# Mutating a helical minibinder against a periplasmic or secreted lipoprotein

Target lipoprotein (possibly a single domain): MKSYSSREVIEILKADGWYEVAVVGSHHQFKHPTKPGRVTVKHPTKDIPPKTLKSIEKQAGLRFK

Starting minibinder, 93 residues: SNVPDLGLTMEEMVQFFVPIIQNFAADMEEEPSQKNLREARYDLREGAKHLKLHGVDVDAGLDEAFAGFDEKTSADVIEATLLNILKAEVAKQ

Predicted complex (target, then binder):
Amino acid sequence: MKSYSSREVIEILKADGWYEVAVVGSHHQFKHPTKPGRVTVKHPTKDIPPKTLKSIEKQAGLRFK
Amino acid sequence: SNVPDLGLTMEEMVQFFVPIIQNFAADMEEEPSQKNLREARYDLREGAKHLKLHGVDVDAGLDEAFAGFDEKTSADVIEATLLNILKAEVAKQ
């Protein structure tokens, strides 16, 4: 079962209003104008591990599938 | 570096570094490998440069931790070890 790529996740985040505020190593960090906290995505990543994808969903308040 | 202009709180220092640790633990749980160990060490060292500019020096703790990590180290141990290093260094502030 194929997971999402980091490119696909970042596109989804930006569509929801998240914007990039920092890059640390390979990790791109995002903030949202009305949602609390930060979302972090290791980029580039061809196939994000399932547990990492769940963590990103929780951070973003989204469901990708 | 963008880090000196942030005025980070203790919670923000933790939030800055914690997702990198979580991603590493998840990667090792899904696919234990020397490649994942090397990539995580690189990413955590890059993050550590920013923490150090703010007086939080995790370098020695990271070196010790990665000397002990291998492909058999559980994700829970990885996460707890690294979070404890961060917490201990932040507490020195």

The site centered on target strand residues V24, H27, Q29, T40 and K42, with the G25–S26 loop. Binder helix 1 laid F16, P19 and I20 against the strands and reached target P49–T52. From binder helix 2, D43 hydrogen-bonded to the loop and E39 paired with target K42.

All structures and outcomes were computed, not measured. Below, residues are the binder's unless marked as the target's.

## Around target S26 and H27

In the presence of I20H/D43Y, predicted binding appeared diminished. I20 had rested against target H27, and D43 had hydrogen-bonded to target S26. The mutant could not be placed reliably, so its contacts were unknown, and the start remained the running best.

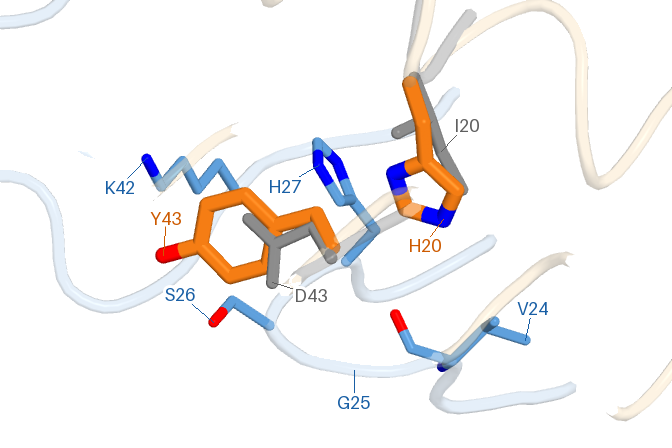
I20H/D43Y overlaid on the earlier pose near target S26 and H27, with old side chains gray, new ones orange and target residues blue. Each close-up shows one of several predicted models, with close polar atoms joined by dashes; a bond that most other predictions lack is treated as absent in the text.

The complex bearing I20V/D27P was predicted to be looser than with the running best. No dependable pose emerged. Valine shortened the side chain facing target H27, and proline may have distorted helix 1 where D27 had grazed target P49 and T52.

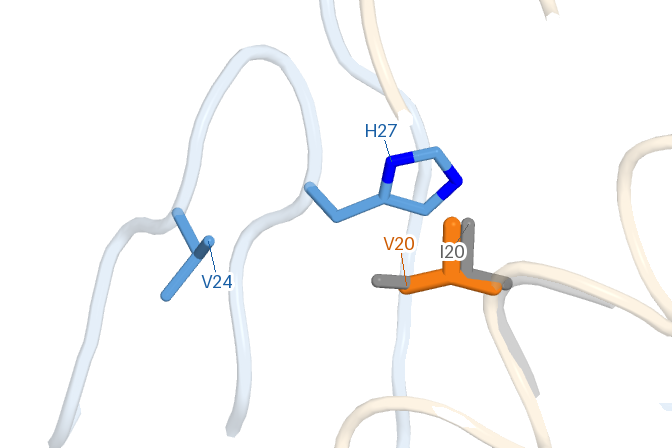
I20V beside target V24 and H27.

Applied to this binder, D43Y/E46L was predicted to be detrimental to binding. Placement was again uncertain. Both helix 2 acids had faced the target's G25–S26 loop, whose exposed polar groups may be poorly served by more hydrophobic partners.

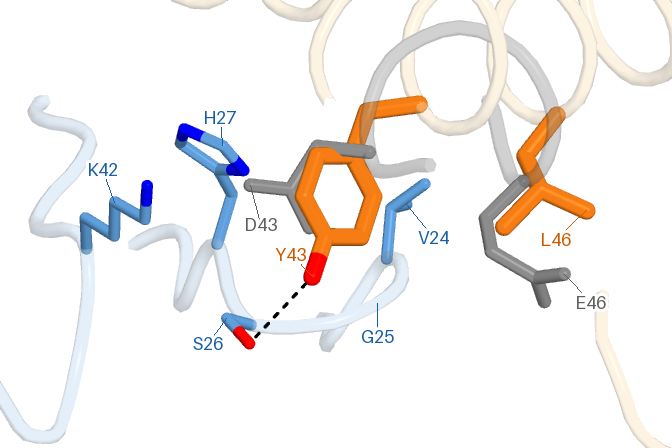
D43Y/E46L beside target G25, S26 and H27.

The computed verdict on N23H/D43E was greatly improved binding. N23 had leaned only on target T52, whereas H23 also reached target T40 and hydrogen-bonded to target H27. E43 kept the bonds to target S26 and added one to target H27. F16 spread over more of the strand, while contacts with target P50 and K51 lapsed. Histidine's ability to both pack and hydrogen-bond plausibly helped, though neither mutation was tested alone. This became the running best.

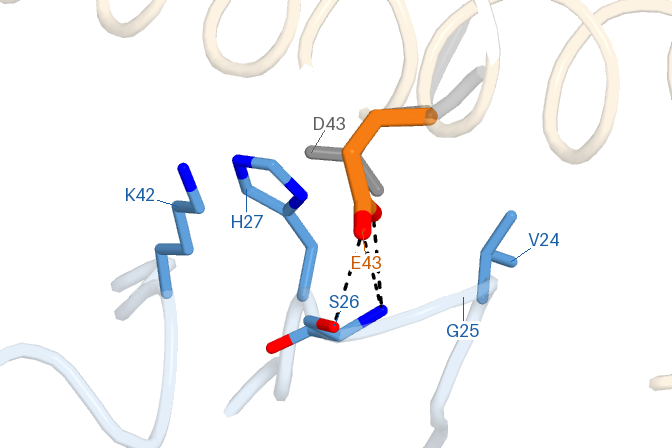
D43E beside target G25, S26 and H27.

## Along the helical face

If the binder took on D27V/E30Q, its engagement was expected to be severely impaired. Valine gave up a salt bridge that D27 now made with target K42, while Q30 stayed against target P49. H23 traded its hydrogen bond to target H27 for one to target T52, so the β-branched valine may have unsettled helix 1.

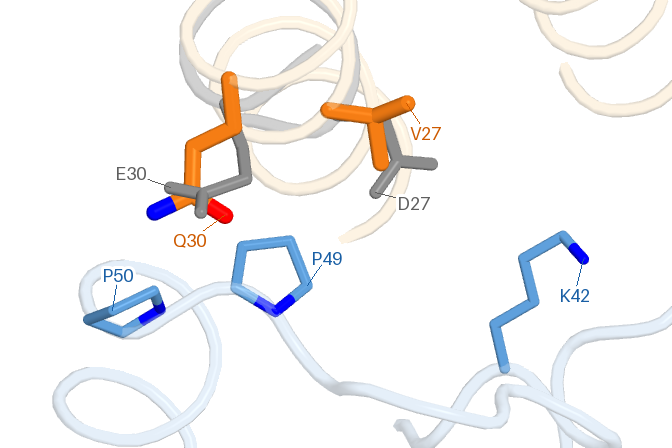
D27V/E30Q beside target K42, P49 and P50.

The model said F16W/E43I greatly weakened the interface, and it gave no trustworthy pose. F16 had covered target A22–V24, H27, Q29 and T40, a surface tryptophan might fit poorly. Isoleucine could not reproduce the hydrogen bonds of E43 to target S26 and H27.

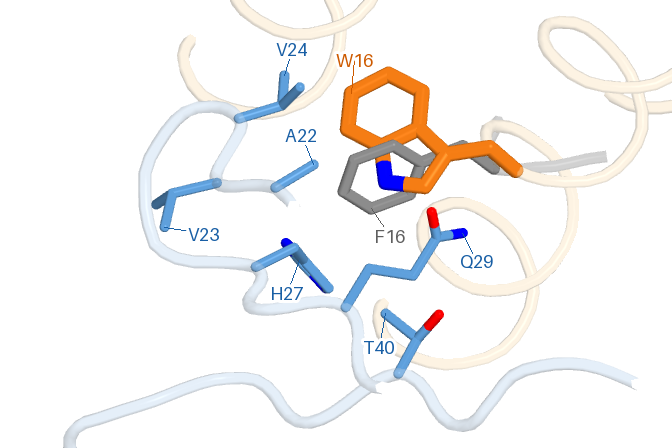
F16W overlaid on the earlier pose near target V24, H27, Q29 and T40.

With P4E/E43D present, predicted binding appeared enhanced. The restored aspartate held the hydrogen bonds to target S26 and H27, so these did not require glutamate's length. Loop position 4 had no lasting target contact before or after. L6 gained contact with target A22 and Y42 with target G25, but the cause of the improvement was unclear. Both mutations were carried forward.

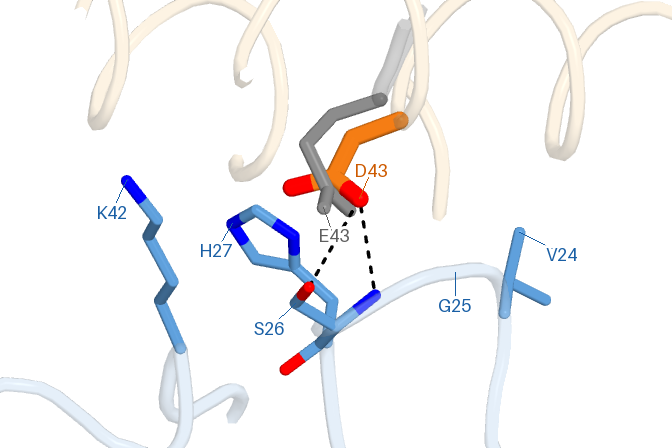
E43D beside target S26 and H27.

## Facing target T40 and K42

The complex bearing P19D/L53K was predicted to be tighter than with the running best, which it replaced. P19 had simply rested on target T40; D19 kept that contact and hydrogen-bonded to target T40 and Q59. Position 53 in helix 2 stayed off the interface. The new bonds, and perhaps removal of a helical proline, offered the likeliest explanation, although L53K could have contributed.

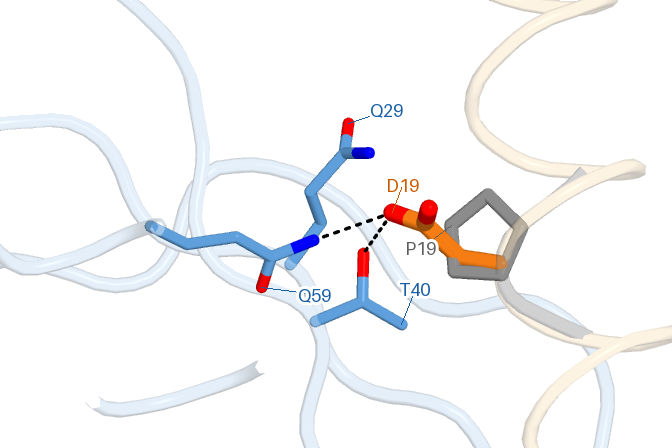
P19D beside target Q29, T40 and Q59.

Applied next, D19V/I20F was predicted to be highly detrimental to binding. V19 still met target T40 but could not form the aspartate's hydrogen bonds. F20 touched target V24 and H27 as isoleucine had, while F16 lost both, suggesting that the added ring crowded its neighbor.

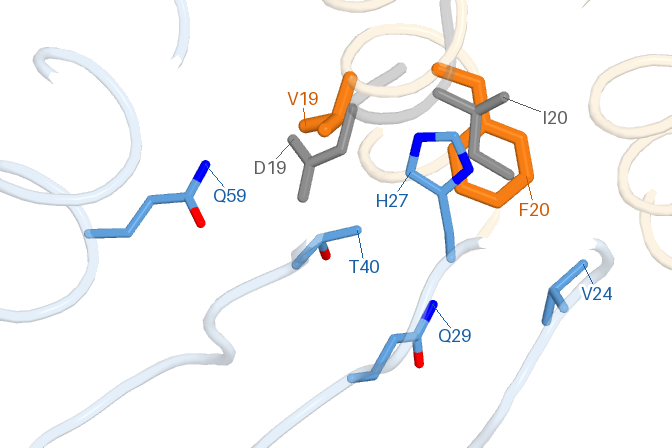
D19V/I20F beside target V24, H27, T40 and Q59.

The computed verdict on D27A/H50Q was essentially unchanged binding, and the running best stood. Alanine surrendered the salt bridge to target K42, and position 50 in helix 2 only brushed target V24 either way. That bridge thus seemed dispensable, and its loss alone was unlikely to explain D27V/E30Q.

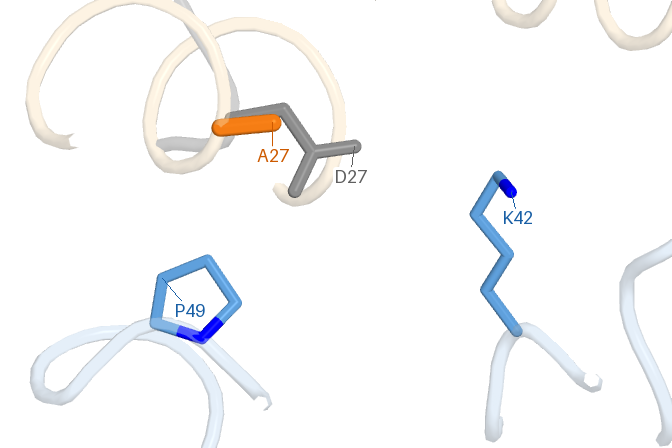
D27A beside target K42 and P49.

## Target R38 and the flanks of the site

If the binder took on E12F/E29D, its engagement was expected to be sharply impaired. In helix 1, E12 had formed a salt bridge with target R38, whereas F12 merely skimmed target Q29. D29 lost a marginal contact with target K51. Exchanging a charge pair for a poorly seated ring may have been the larger cost.

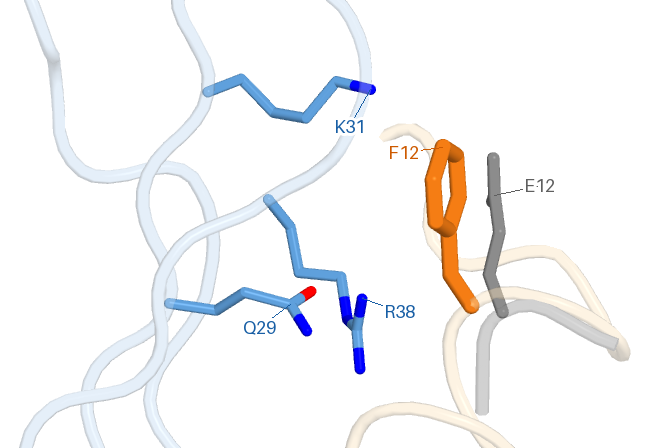
E12F beside target Q29, K31 and R38.

According to the model, E12Y/E46Y weakened the interface considerably. Y12 lay against target R38 in place of the salt bridge, and Y46 met target G25 as glutamate had. Contact persisted, so the rings may have been poor substitutes for acids near this lysine- and arginine-bearing site.

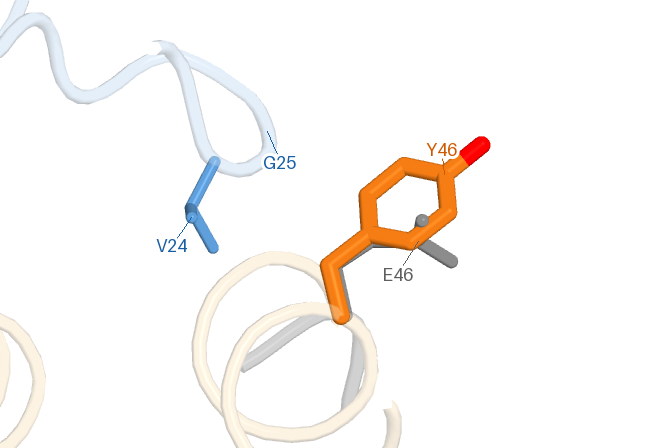
E46Y beside target V24 and G25.

In the presence of E12Q/E30Q, predicted binding appeared about the same, and the pair was not kept. Q12 lost the salt bridge to target R38, while Q30 added a hydrogen bond to the backbone of target D47. Either that bond compensated, or a flexible polar residue sufficed at position 12.

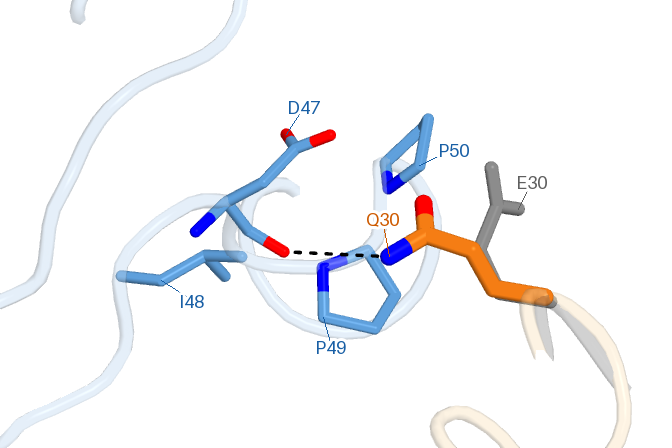
E30Q beside target D47 and P49.

The complex bearing I20T/Y42I was modelled as looser than with the running best. T20 retained contact with target H27 but let go of target V24, and I42 lost tyrosine's faint touch on target G25. Reduced hydrophobic cover at position 20 was a plausible cause.

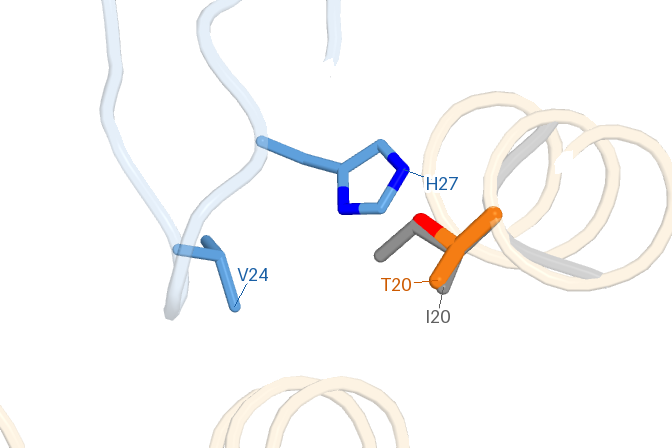
I20T beside target V24 and H27.

In this binder, E12G/E39K was predicted to be detrimental to binding. The salt bridges to target R38 and, from position 39, target K42 disappeared, and I20 slipped off target V24. Glycine may have loosened helix 1, and the new lysine may have been repelled by target K42.

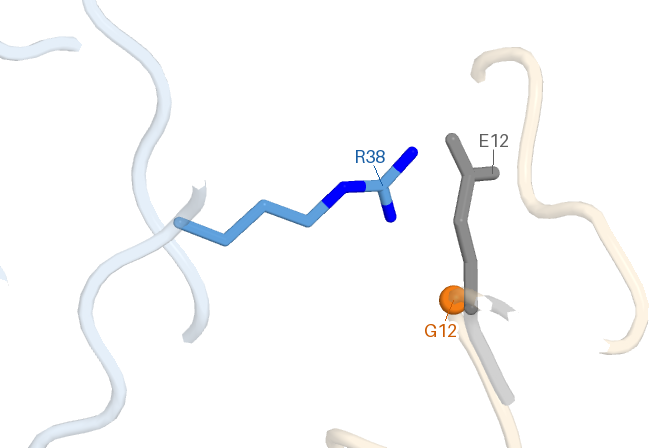
E12G beside target R38.

The computed verdict on L8W/A26S was reduced binding. Loop residue L8 had scarcely reached the target, whereas W8 lay against target A22, Q29 and R38. Position 26 in helix 1 stayed on target P49. The added contact did not explain the result, although I20 again parted from target V24.

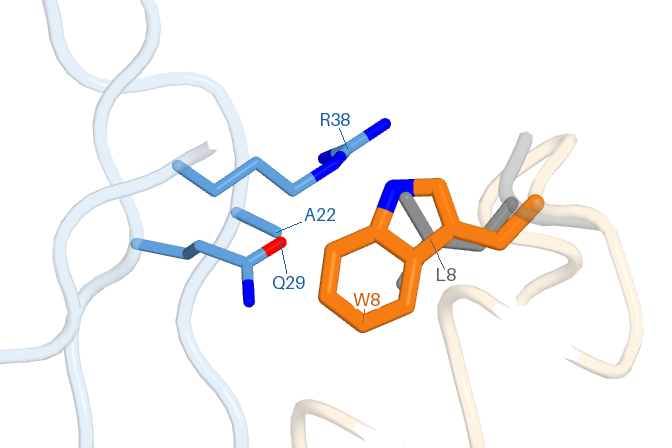
L8W beside target A22, Q29 and R38.

## The whole interface

The best design overall carried P4E/P19D/N23H/L53K, with position 43 back at aspartate. It had a confidently modelled interface and was predicted to bind far better than the start.

Final sequence: SNVEDLGLTMEEMVQFFVDIIQHFAADMEEEPSQKNLREARYDLREGAKHLKKHGVDVDAGLDEAFAGFDEKTSADVIEATLLNILKAEVAKQ

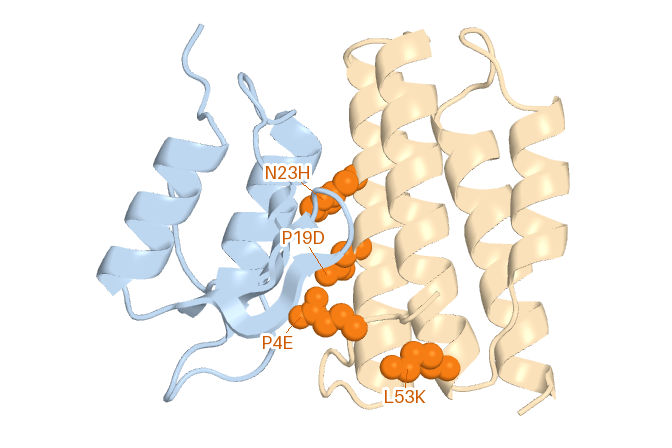
The final complex, with the target pale blue, the binder pale orange and side chains differing from the start as orange spheres.

Since mutations came in pairs, preferences at single positions remained inferences. The predictions favored a hydrophobic center of F16 and I20 over target V24 and H27, bordered by hydrogen-bonding side chains: aspartate at 19 for target T40 and Q59, histidine at 23 for target H27, and an acid at 43 for target S26 and H27. Farther out, they favored glutamate or glutamine at 12 near target R38, E39 opposite target K42, and E46 beside target G25.

They disfavored designs that resized F16 or I20, put proline or valine at 27, reversed the charge at 39, or placed aromatic or aliphatic side chains at 12, 19, 43 or 46. Keeping the center's shape and its polar border fared better than enlarging the hydrophobic patch.